# Nanobody replacements against a DUF1491 domain-containing protein

The target is a DUF1491 domain-containing protein from Alphaproteobacteria.

Target sequence: MSLKAKMIVDIIRWSLERQGIQVYIEHKGDSDAGAIFIKHDKGGGLYDVYHRVNDNNIGKKIQFLKTFKEENLNIFFKKQTDIDGDLWLIEVVSKGFDLHSLFLKQDL

Starting nanobody, numbered sequentially rather than by an antibody scheme: QVQLVESGGGLVRPGGSLRLSCAASGSDFGIYAYGWYRQAPGKQRELVARIYIGSIIEYADSVKGRFTISRDNAKNAVYLQMNSLKPEDTAVYYCNAGPVLSAEDEYWGQGTQVTVSS

Predicted starting complex, target first:
Amino acid sequence: MSLKAKMIVDIIRWSLERQGIQVYIEHKGDSDAGAIFIKHDKGGGLYDVYHRVNDNNIGKKIQFLKTFKEENLNIFFKKQTDIDGDLWLIEVVSKGFDLHSLFLKQDL
Amino acid sequence: QVQLVESGGGLVRPGGSLRLSCAASGSDFGIYAYGWYRQAPGKQRELVARIYIGSIIEYADSVKGRFTISRDNAKNAVYLQMNSLKPEDTAVYYCNAGPVLSAEDEYWGQGTQVTVSS
Repeated sequence: MSLKAKMIVDIIRWSLERQGIQVYIEHKGDSDAGAIFIKHDKGGGLYDVYHRVNDNNIGKKIQFLKTFKEENLNIFFKKQTDIDGDLWLIEVVSKGFDLHSLFLKQDL
Repeated sequence: QVQLVESGGGLVRPGGSLRLSCAASGSDFGIYAYGWYRQAPGKQRELVARIYIGSIIEYADSVKGRFTISRDNAKNAVYLQMNSLKPEDTAVYYCNAGPVLSAEDEYWGQGTQVTVSS
């Protein structure tokens, strides 16, 4: 049995905020089954983007998608929200913190 | 560092109940999800229940409706109330502290035996 999308978003947000990492909900999605994207603002106009795959056969569901420059990222998410208006978009702001390894090892 | 000590295991008849306790010690500002796992002889260890920050809870399908996980933050303790026990619930039950989006290590208790038998 899997957690609902809003529960996963809350776990991510509260876990990072407790560590002093700023987290913003940029687009609110469907609470049950909304797809989840995470963008990590690395500074310098660069963003690492992660997508949570909703597949119970995969233990580590959060996967790295791509590093984007800001203008390309805005175009990308515009297209994604046009296709799927129920997606969640979470922004994480942390300079110098190694979020990549944390997301990839997480079993959520 | 986190240390986990389980208690409350034992022998019980089918349909009976047991309450497992896990005392957690060490520094913890809620970076851990706490869970119960079990391992029967010859089988892989499996998740039974996990409780996250904000009392968000996950259950294995095989125990949903029969087992309840809970957490007492003041006592830094985690509990597993097991009702309507079946012979297939027989296993060693382990408490686990798993970090959530943190570089900390995962920690396991020593385990407590639960035996459901006539």

All structures and effects on binding here are a model's predictions, plausible perhaps, but not measured.

## Trial 1

The binder replacements Phe29→Gln + Gly54→Met + Leu101→Trp score far below the starting design, which remains the parent. The variant cannot be placed reliably on the target. In the parent, CDR3's Leu101 nestles among target Ile12, Leu16, Phe103 and Gln106, and makes backbone hydrogen bonds with Gln19 and Gln106. Tryptophan may be too bulky for this largely hydrophobic site, though the other replacements could also contribute.

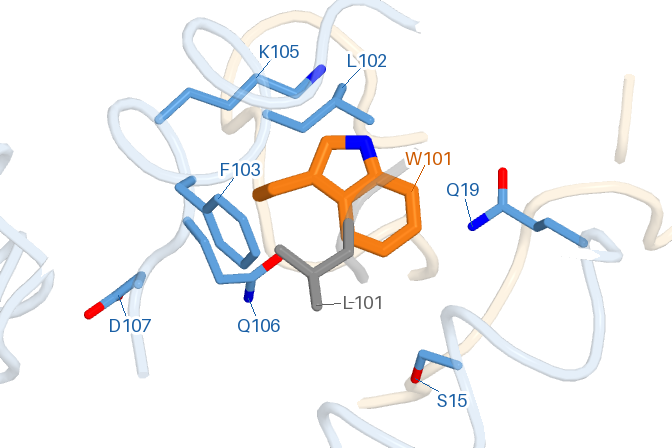
Leu101→Trp overlaid on the parent's pose near target Phe103 and Gln106, with the old side chain gray, the new one orange and target residues blue. Each close-up shows one of several predicted models, with close polar atoms joined by dashes; the text counts only contacts that most of the models share.

## Trial 2

With Ile31→Thr + Tyr52→Arg + Val100→Ile, predicted binding is greatly reduced, and no dependable pose emerges. The parent's Ile31 only grazes target Arg18, and Val100 rests on target Ser15. Tyr52, in CDR2, lies against target Leu3, Ile11 and Leu108. Putting a charge among those nonpolar side chains is a plausible cause of the loss.

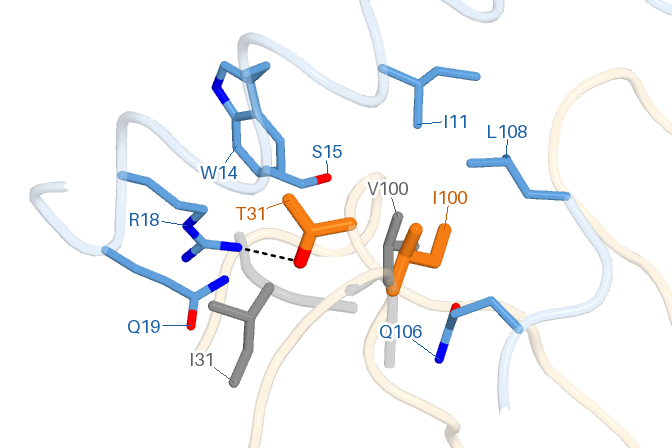
Val100→Ile and Ile31→Thr near target Ile11, Trp14, Ser15 and Arg18.

## Trial 3

Ile56→Glu + Glu58→Asp + Leu101→Pro + Ala103→Pro is expected to hurt badly, leaving the binding mode uncertain. In the parent, Ile56 covers target Met7, Ile11 and Trp14, a greasy surface ill suited to a carboxylate, while Glu58 meets target Leu3. Proline lacks leucine's reach and has no backbone NH to donate, so two prolines may also disturb how CDR3 sits.

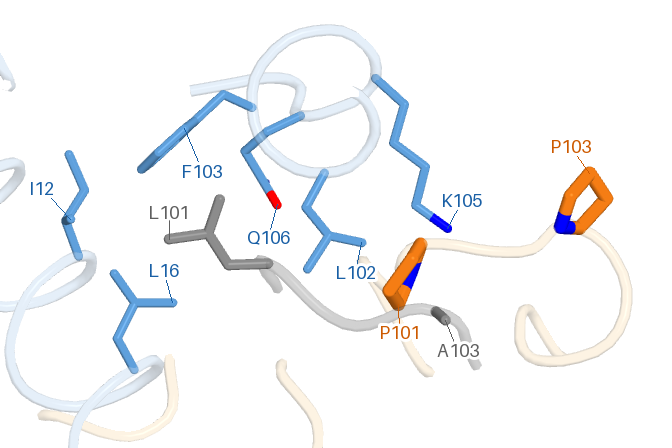
Leu101→Pro and Ala103→Pro overlaid on the parent's pose near target Ile12, Leu16 and Lys105.

## Trial 4

Ile31→Tyr + Tyr52→His + Ile53→Val + Leu101→Trp also falls far below the parent. With no trustworthy pose, only the old contacts offer clues. Ile53 lies against target Trp14 and Arg18, and valine shortens it modestly. More suspect are the smaller, more polar ring at 52 and the enlarged side chain at 101, since both alter broad hydrophobic contacts.

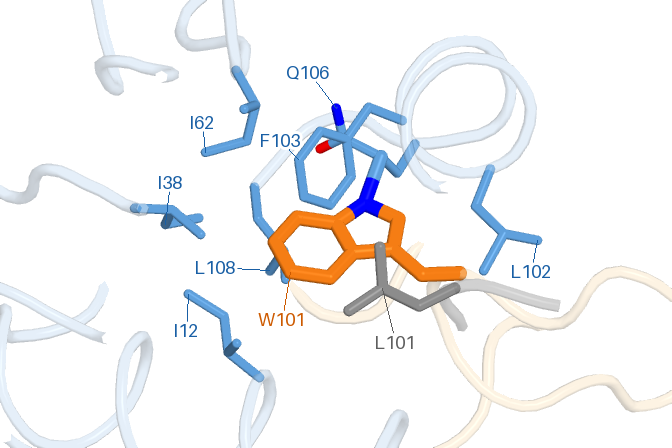
Leu101→Trp among target Ile12, Ile38, Ile62 and Phe103.

## Trial 5

Predicted binding drops sharply with Gly54→Glu + Pro99→Asn + Val100→Gln, and the nanobody has no settled position. The parent's Gly54 and Pro99 only brush target Trp14 and Gln106, respectively, while Val100 contacts target Ser15. All three new side chains are polar and costly to shield from water, which may matter, but these sparse contacts do not explain so large a loss.

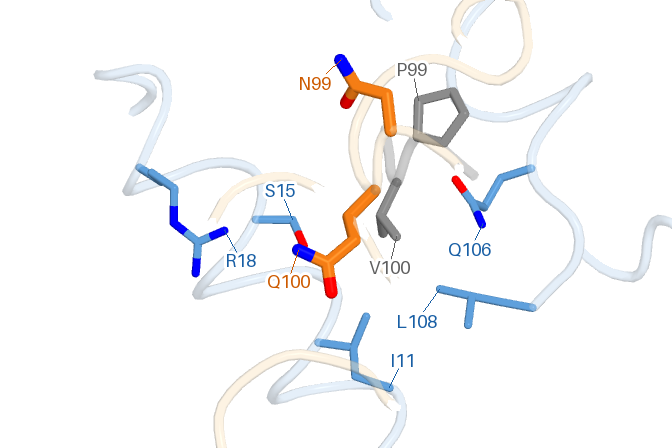
Val100→Gln and Pro99→Asn overlaid on the parent's pose near target Ser15, Arg18 and Gln106.

## Trial 6

Ile53→Arg + Gly54→Ala + Ser102→Asp scores far below the parent, again without a reliable pose. Arginine at 53 would bring a positive charge to a position beside target Arg18, where repulsion is possible. Ser102 hydrogen-bonds to target Lys105 through backbone, so an aspartate is not assured of any benefit from that lysine's charge.

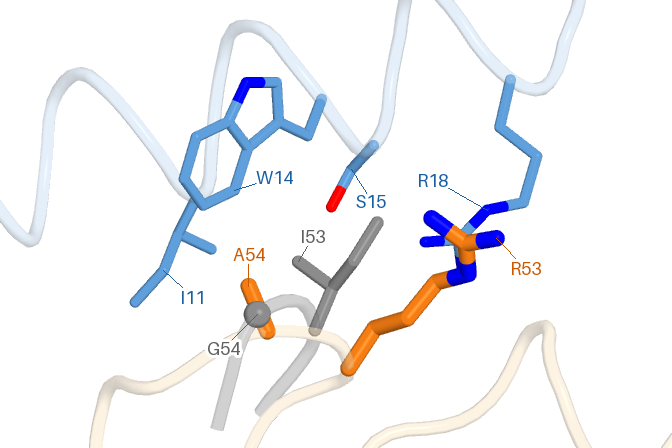
Ile53→Arg and Gly54→Ala overlaid on the parent's pose near target Trp14 and Arg18.

## Trial 7

Ile53→Val + Glu58→Leu + Pro99→Leu improves predicted binding and becomes the parent. Where Glu58 met only target Leu3, Leu58 spreads across Met1, Ser2 and Leu3, and the binder's framework Leu47 joins it at Met1. Leu99 reaches target Arg18, while Val53 lets go of Arg18 but keeps Trp14.

The binder's hydrogen bonds from Gly30 to target Arg18 and from Asp61 to target Met1 disappear. Better nonpolar coverage of the target's N-terminus may outweigh them, although no replacement is tested alone.

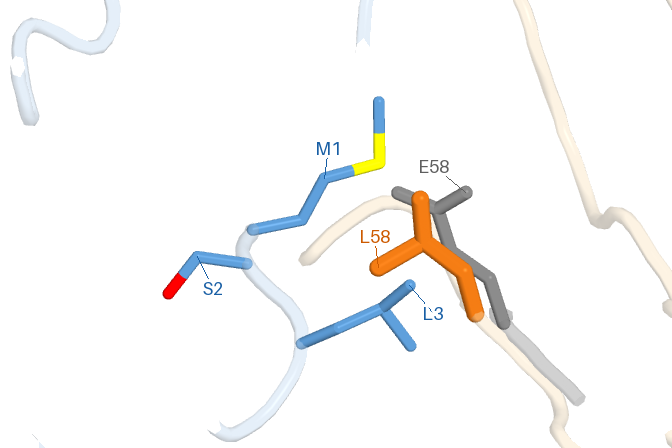
Glu58→Leu beside target Met1, Ser2 and Leu3.

## Trial 8

Ala33→Ser + Val53→Asn + Gly98→Glu is expected to hurt considerably. Position 33 stays out of steady contact, and Asn53 gives up valine's hold on target Trp14. Glu98 gains a hydrogen bond to target Gln106, but the binder's Ile56 leaves target Leu3 and its Ala103 loses a backbone hydrogen bond with target Lys105. A new polar contact apparently cannot pay for these losses.

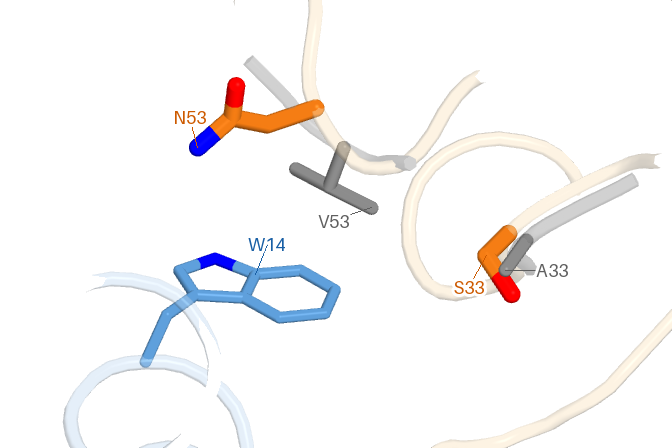
Val53→Asn and Ala33→Ser, shown with target Trp14.

## Trial 9

Ile31→Val + Ile56→Thr + Leu58→Thr + Ala103→His greatly reduces predicted binding. The nanobody shifts: Thr56 trades target Leu3, Met7 and Ile11 for a hydrogen bond to Asp107, and Thr58 disengages from the N-terminus. The binder's Tyr52 likewise moves from target Leu3 and Ile11 toward Lys105, Gln106 and Asp107. Val31 reaches target Ile11, and His103 finds target Phe97, Asp98 and Leu102, but these new contacts seem a poor substitute for CDR2's hydrophobic grip.

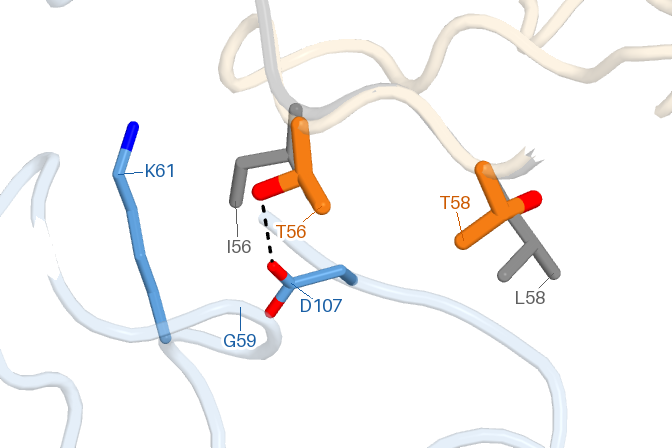
Ile56→Thr and Leu58→Thr near target Gly59, Lys61 and Asp107, with the parent overlaid on the new pose.

## Trial 10

The variant carrying Val53→Gly + Gly54→Pro + Ala103→Ile + Glu104→Tyr scores far below the parent. Without a side chain, position 53 only skims target Trp14, and Pro54 supplies no steady contact. Both 103 and 104 lose their backbone hydrogen bonds with target Lys105. The binder's Tyr52 gains target Trp14 but releases Leu3 and Leu108, suggesting that both loops sit less well.

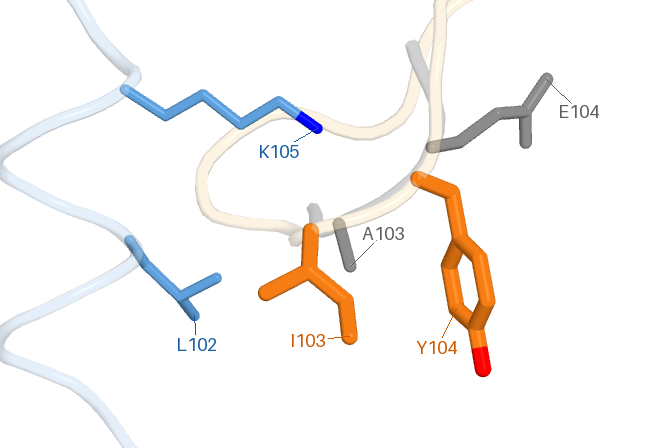
Ala103→Ile and Glu104→Tyr near target Leu102 and Lys105.

## Trial 11

Tyr59→Met + Leu101→Phe + Ala103→Trp + Glu104→Tyr is expected to hurt severely, and its placement is uncertain. Tyr59 has little contact to lose, whereas the parent's Leu101 is surrounded by target Ile12, Ser15, Leu16, Leu102, Phe103 and Gln106. Phenylalanine is hydrophobic too, but its flat ring may not fit where a branched chain does. The other new aromatics could disrupt backbone bonding with target Lys105.

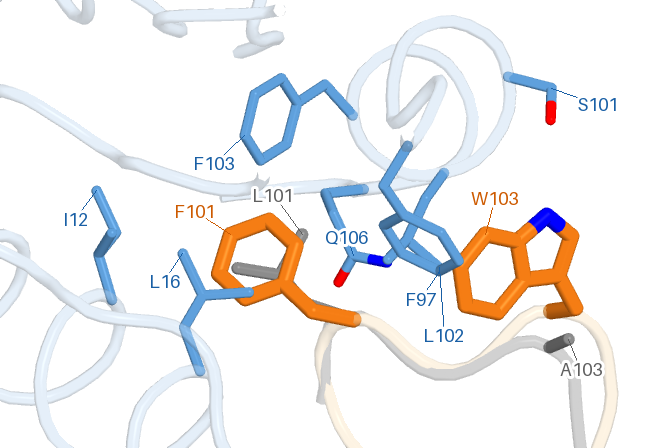
Leu101→Phe and Ala103→Trp near target Leu16, Phe97, Leu102 and Phe103.

## Trial 12

Gly98→Gln + Asp105→Pro + Glu106→Asp scores above the parent and takes its place. Gln98 hydrogen-bonds to target Gln106, where glycine made no steady contact. Pro105, like the aspartate before it, only grazes target Lys105, and Asp106 stays clear, while the binder's Val100 loses contact with target Ile11. The new bond may help, as may stiffening of the loop by proline. Glu98 made a similar bond in trial 8, so the bond alone guarantees nothing.

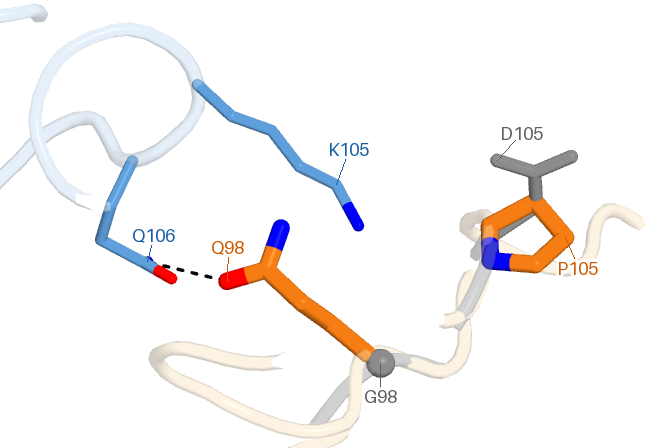
Gly98→Gln and Asp105→Pro beside target Lys105 and Gln106.

## Trial 13

Under Arg50→Trp + Tyr52→Ala + Leu101→Gly + Glu104→Asp, predicted binding is much reduced and no pose is convincing. Arg50 has no steady target contact, and Glu104 bonds through backbone. The likelier damage comes from stripping away Tyr52's ring and Leu101's side chain, which would uncover the target's hydrophobic patches around Leu3 and Leu16 together.

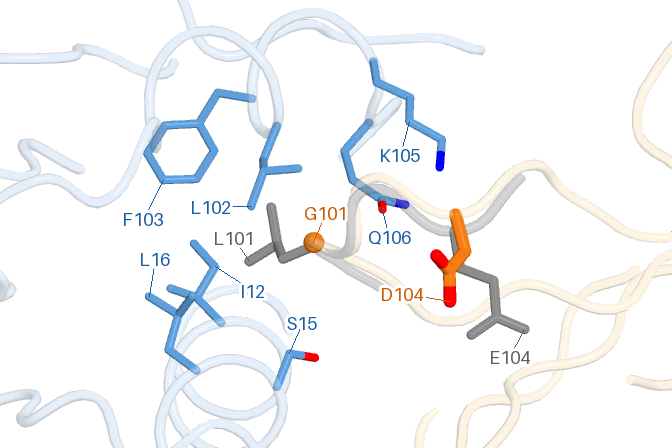
Leu101→Gly and Glu104→Asp overlaid on the parent's pose near target Ile12, Leu16 and Lys105.

## Trial 14

Tyr52→Leu + Gln98→Ser + Leu101→Glu + Pro105→Trp lands far below the parent, with no reliable placement. Leucine keeps position 52 nonpolar but lacks the broad ring, and serine may be too short to reach target Gln106. Glu101 would bury a charge beside target Leu16 and Phe103, probably a serious cost in itself.

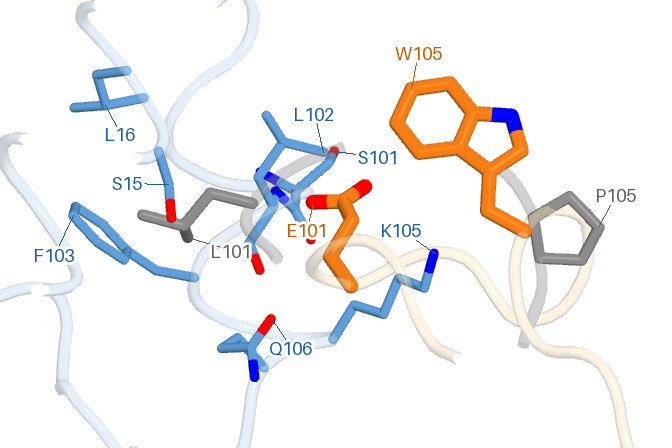
Leu101→Glu and Pro105→Trp overlaid on the parent's pose near target Leu16, Phe103 and Lys105.

## Trial 15

Gly54→Leu + Ile57→Thr + Val100→Ile + Ala103→Leu is expected to help, and this variant becomes the parent. Leu54 reaches target Asp10 and Trp14, which glycine did not engage. Ile100 keeps target Ser15 and adds Ile11 and Gln106, while Leu103 settles against target Ser101 and Leu102. Thr57 remains marginal.

Larger aliphatic side chains appear to fill space around the existing interface, offsetting the contacts that binder positions 99 and 100 lose with target Arg18. Val100→Ile also appeared in trial 2, a reminder that a poor combination can contain a usable replacement.

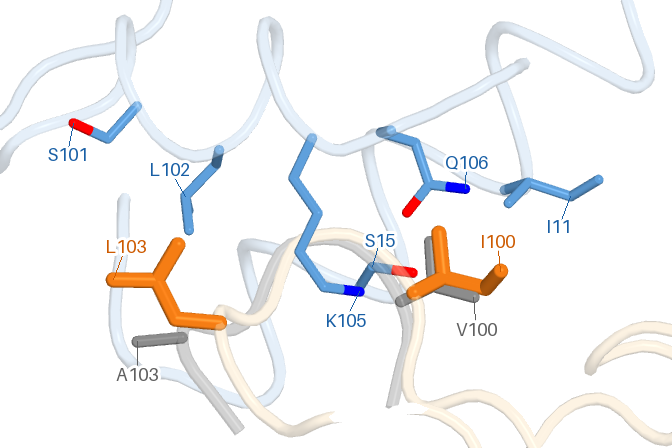
Val100→Ile and Ala103→Leu near target Ile11, Ser15, Ser101 and Leu102.

## Trial 16

Predicted binding falls steeply with Ile56→Val + Leu99→Trp + Leu101→Lys, and the pose becomes uncertain. Valine shortens the side chain covering target Met7 and Ile11, and tryptophan adds bulk where Leu99 only brushes the target. Lysine brings a charge into Leu101's hydrophobic site, which seems no more welcoming to positive charge than to negative.

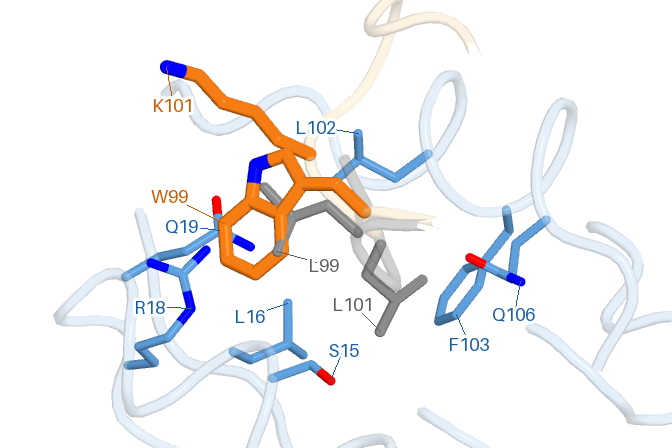
Leu101→Lys and Leu99→Trp overlaid on the parent's pose near target Leu16, Arg18 and Phe103.

## Trial 17

Gly30→Arg + Ile56→Leu + Leu58→Tyr scores far below the parent. Arg30 finds no steady partner, and Leu56 preserves the contacts with target Met7 and Ile11. The clearest difference is Tyr58, which only glances off target Met1, whereas leucine covered Met1, Ser2 and Leu3. The binder's Leu47 also loses Met1, though its Lys64 gains it. A poorer fit at the N-terminus is a reasonable explanation.

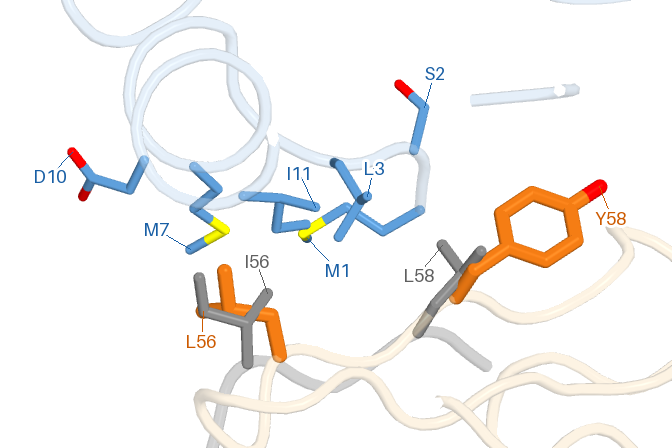
Ile56→Leu and Leu58→Tyr near target Met1, Leu3, Met7 and Ile11.

## Trial 18

Val53→Leu + Leu58→Thr + Leu101→Asp + Ser102→Asp is expected to hurt greatly, and yields no dependable pose. The replacement at 53, beside target Trp14, is chemically mild. Threonine, however, would reduce coverage of the target's N-terminus, and the adjacent aspartates put negative charge at and beside CDR3's main hydrophobic contact.

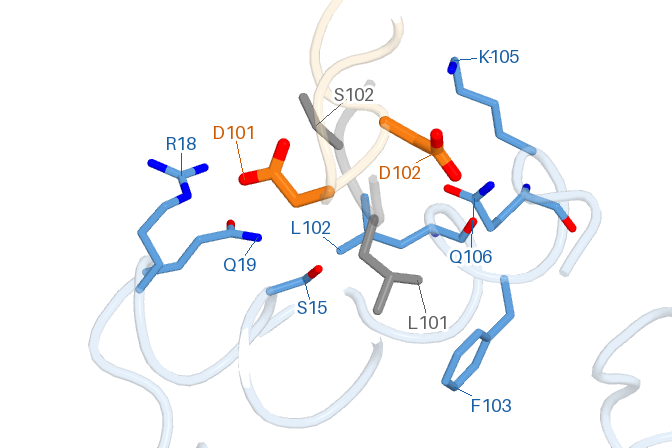
Leu101→Asp and Ser102→Asp overlaid on the parent's pose near target Leu102, Phe103 and Lys105.

## Trial 19

Leu54→Pro + Thr57→Ile + Gln98→Glu reduces predicted binding, so the parent stays. Pro54 keeps target Trp14 but loses Asp10, Ile57 makes no steady contact, and Glu98 still hydrogen-bonds to target Gln106. The binder's Leu99 and Ile100 regain contact with target Arg18, without rescuing the variant. Proline's shorter reach or glutamate's charge could be responsible.

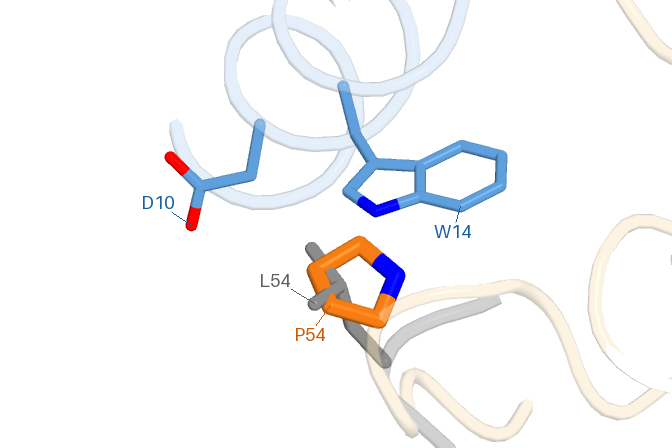
Leu54→Pro beside target Asp10 and Trp14.

## The resulting design

The best design comes from trial 15 and carries the replacements of trials 7, 12 and 15. It scores far above the starting nanobody, and its interface is predicted with confidence.

Final sequence: QVQLVESGGGLVRPGGSLRLSCAASGSDFGIYAYGWYRQAPGKQRELVARIYVLSITLYADSVKGRFTISRDNAKNAVYLQMNSLKPEDTAVYYCNAQLILSLEPDYWGQGTQVTVSS

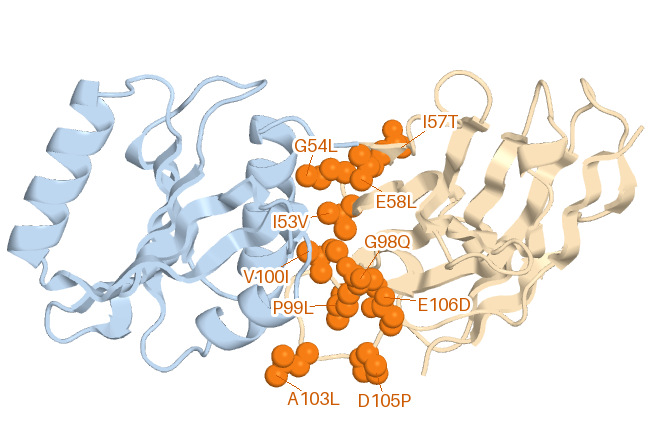
The whole final complex, with the target pale blue, the binder pale orange and side chains that differ from the start as orange spheres.

## What the target wants from a binder

The predictions favor a mostly hydrophobic interface built on the binder's Leu101 and Tyr52. Leucine suits the site formed by target Ile12, Leu16, Leu102 and Phe103, and tyrosine spans target Leu3, Ile11 and Leu108. Every variant replacing either one fares far worse, although each carries other replacements too.

Around these, the predictions favor aliphatic side chains. In CDR2, Val53 and Leu54 meet target Trp14, Ile56 covers target Met7 and Ile11, and Leu58 covers the N-terminus with framework Leu47. CDR1's Ile31 rests on target Trp14 and Arg18. In CDR3, Ile100 lies against target Ile11 and Ser15, and Leu103 against target Ser101 and Leu102.

The hydrogen bonds to preserve are Gln98's with target Gln106, and the backbone bonds of Leu101 with target Gln19 and Gln106 and of Glu104 with target Lys105.

The predictions argue against charged or polar replacements on the hydrophobic patches, aromatic rings at binder positions 58 and 101, and cutting back the side chains at 52 and 101. They also discourage trading established nonpolar contacts for new hydrogen bonds.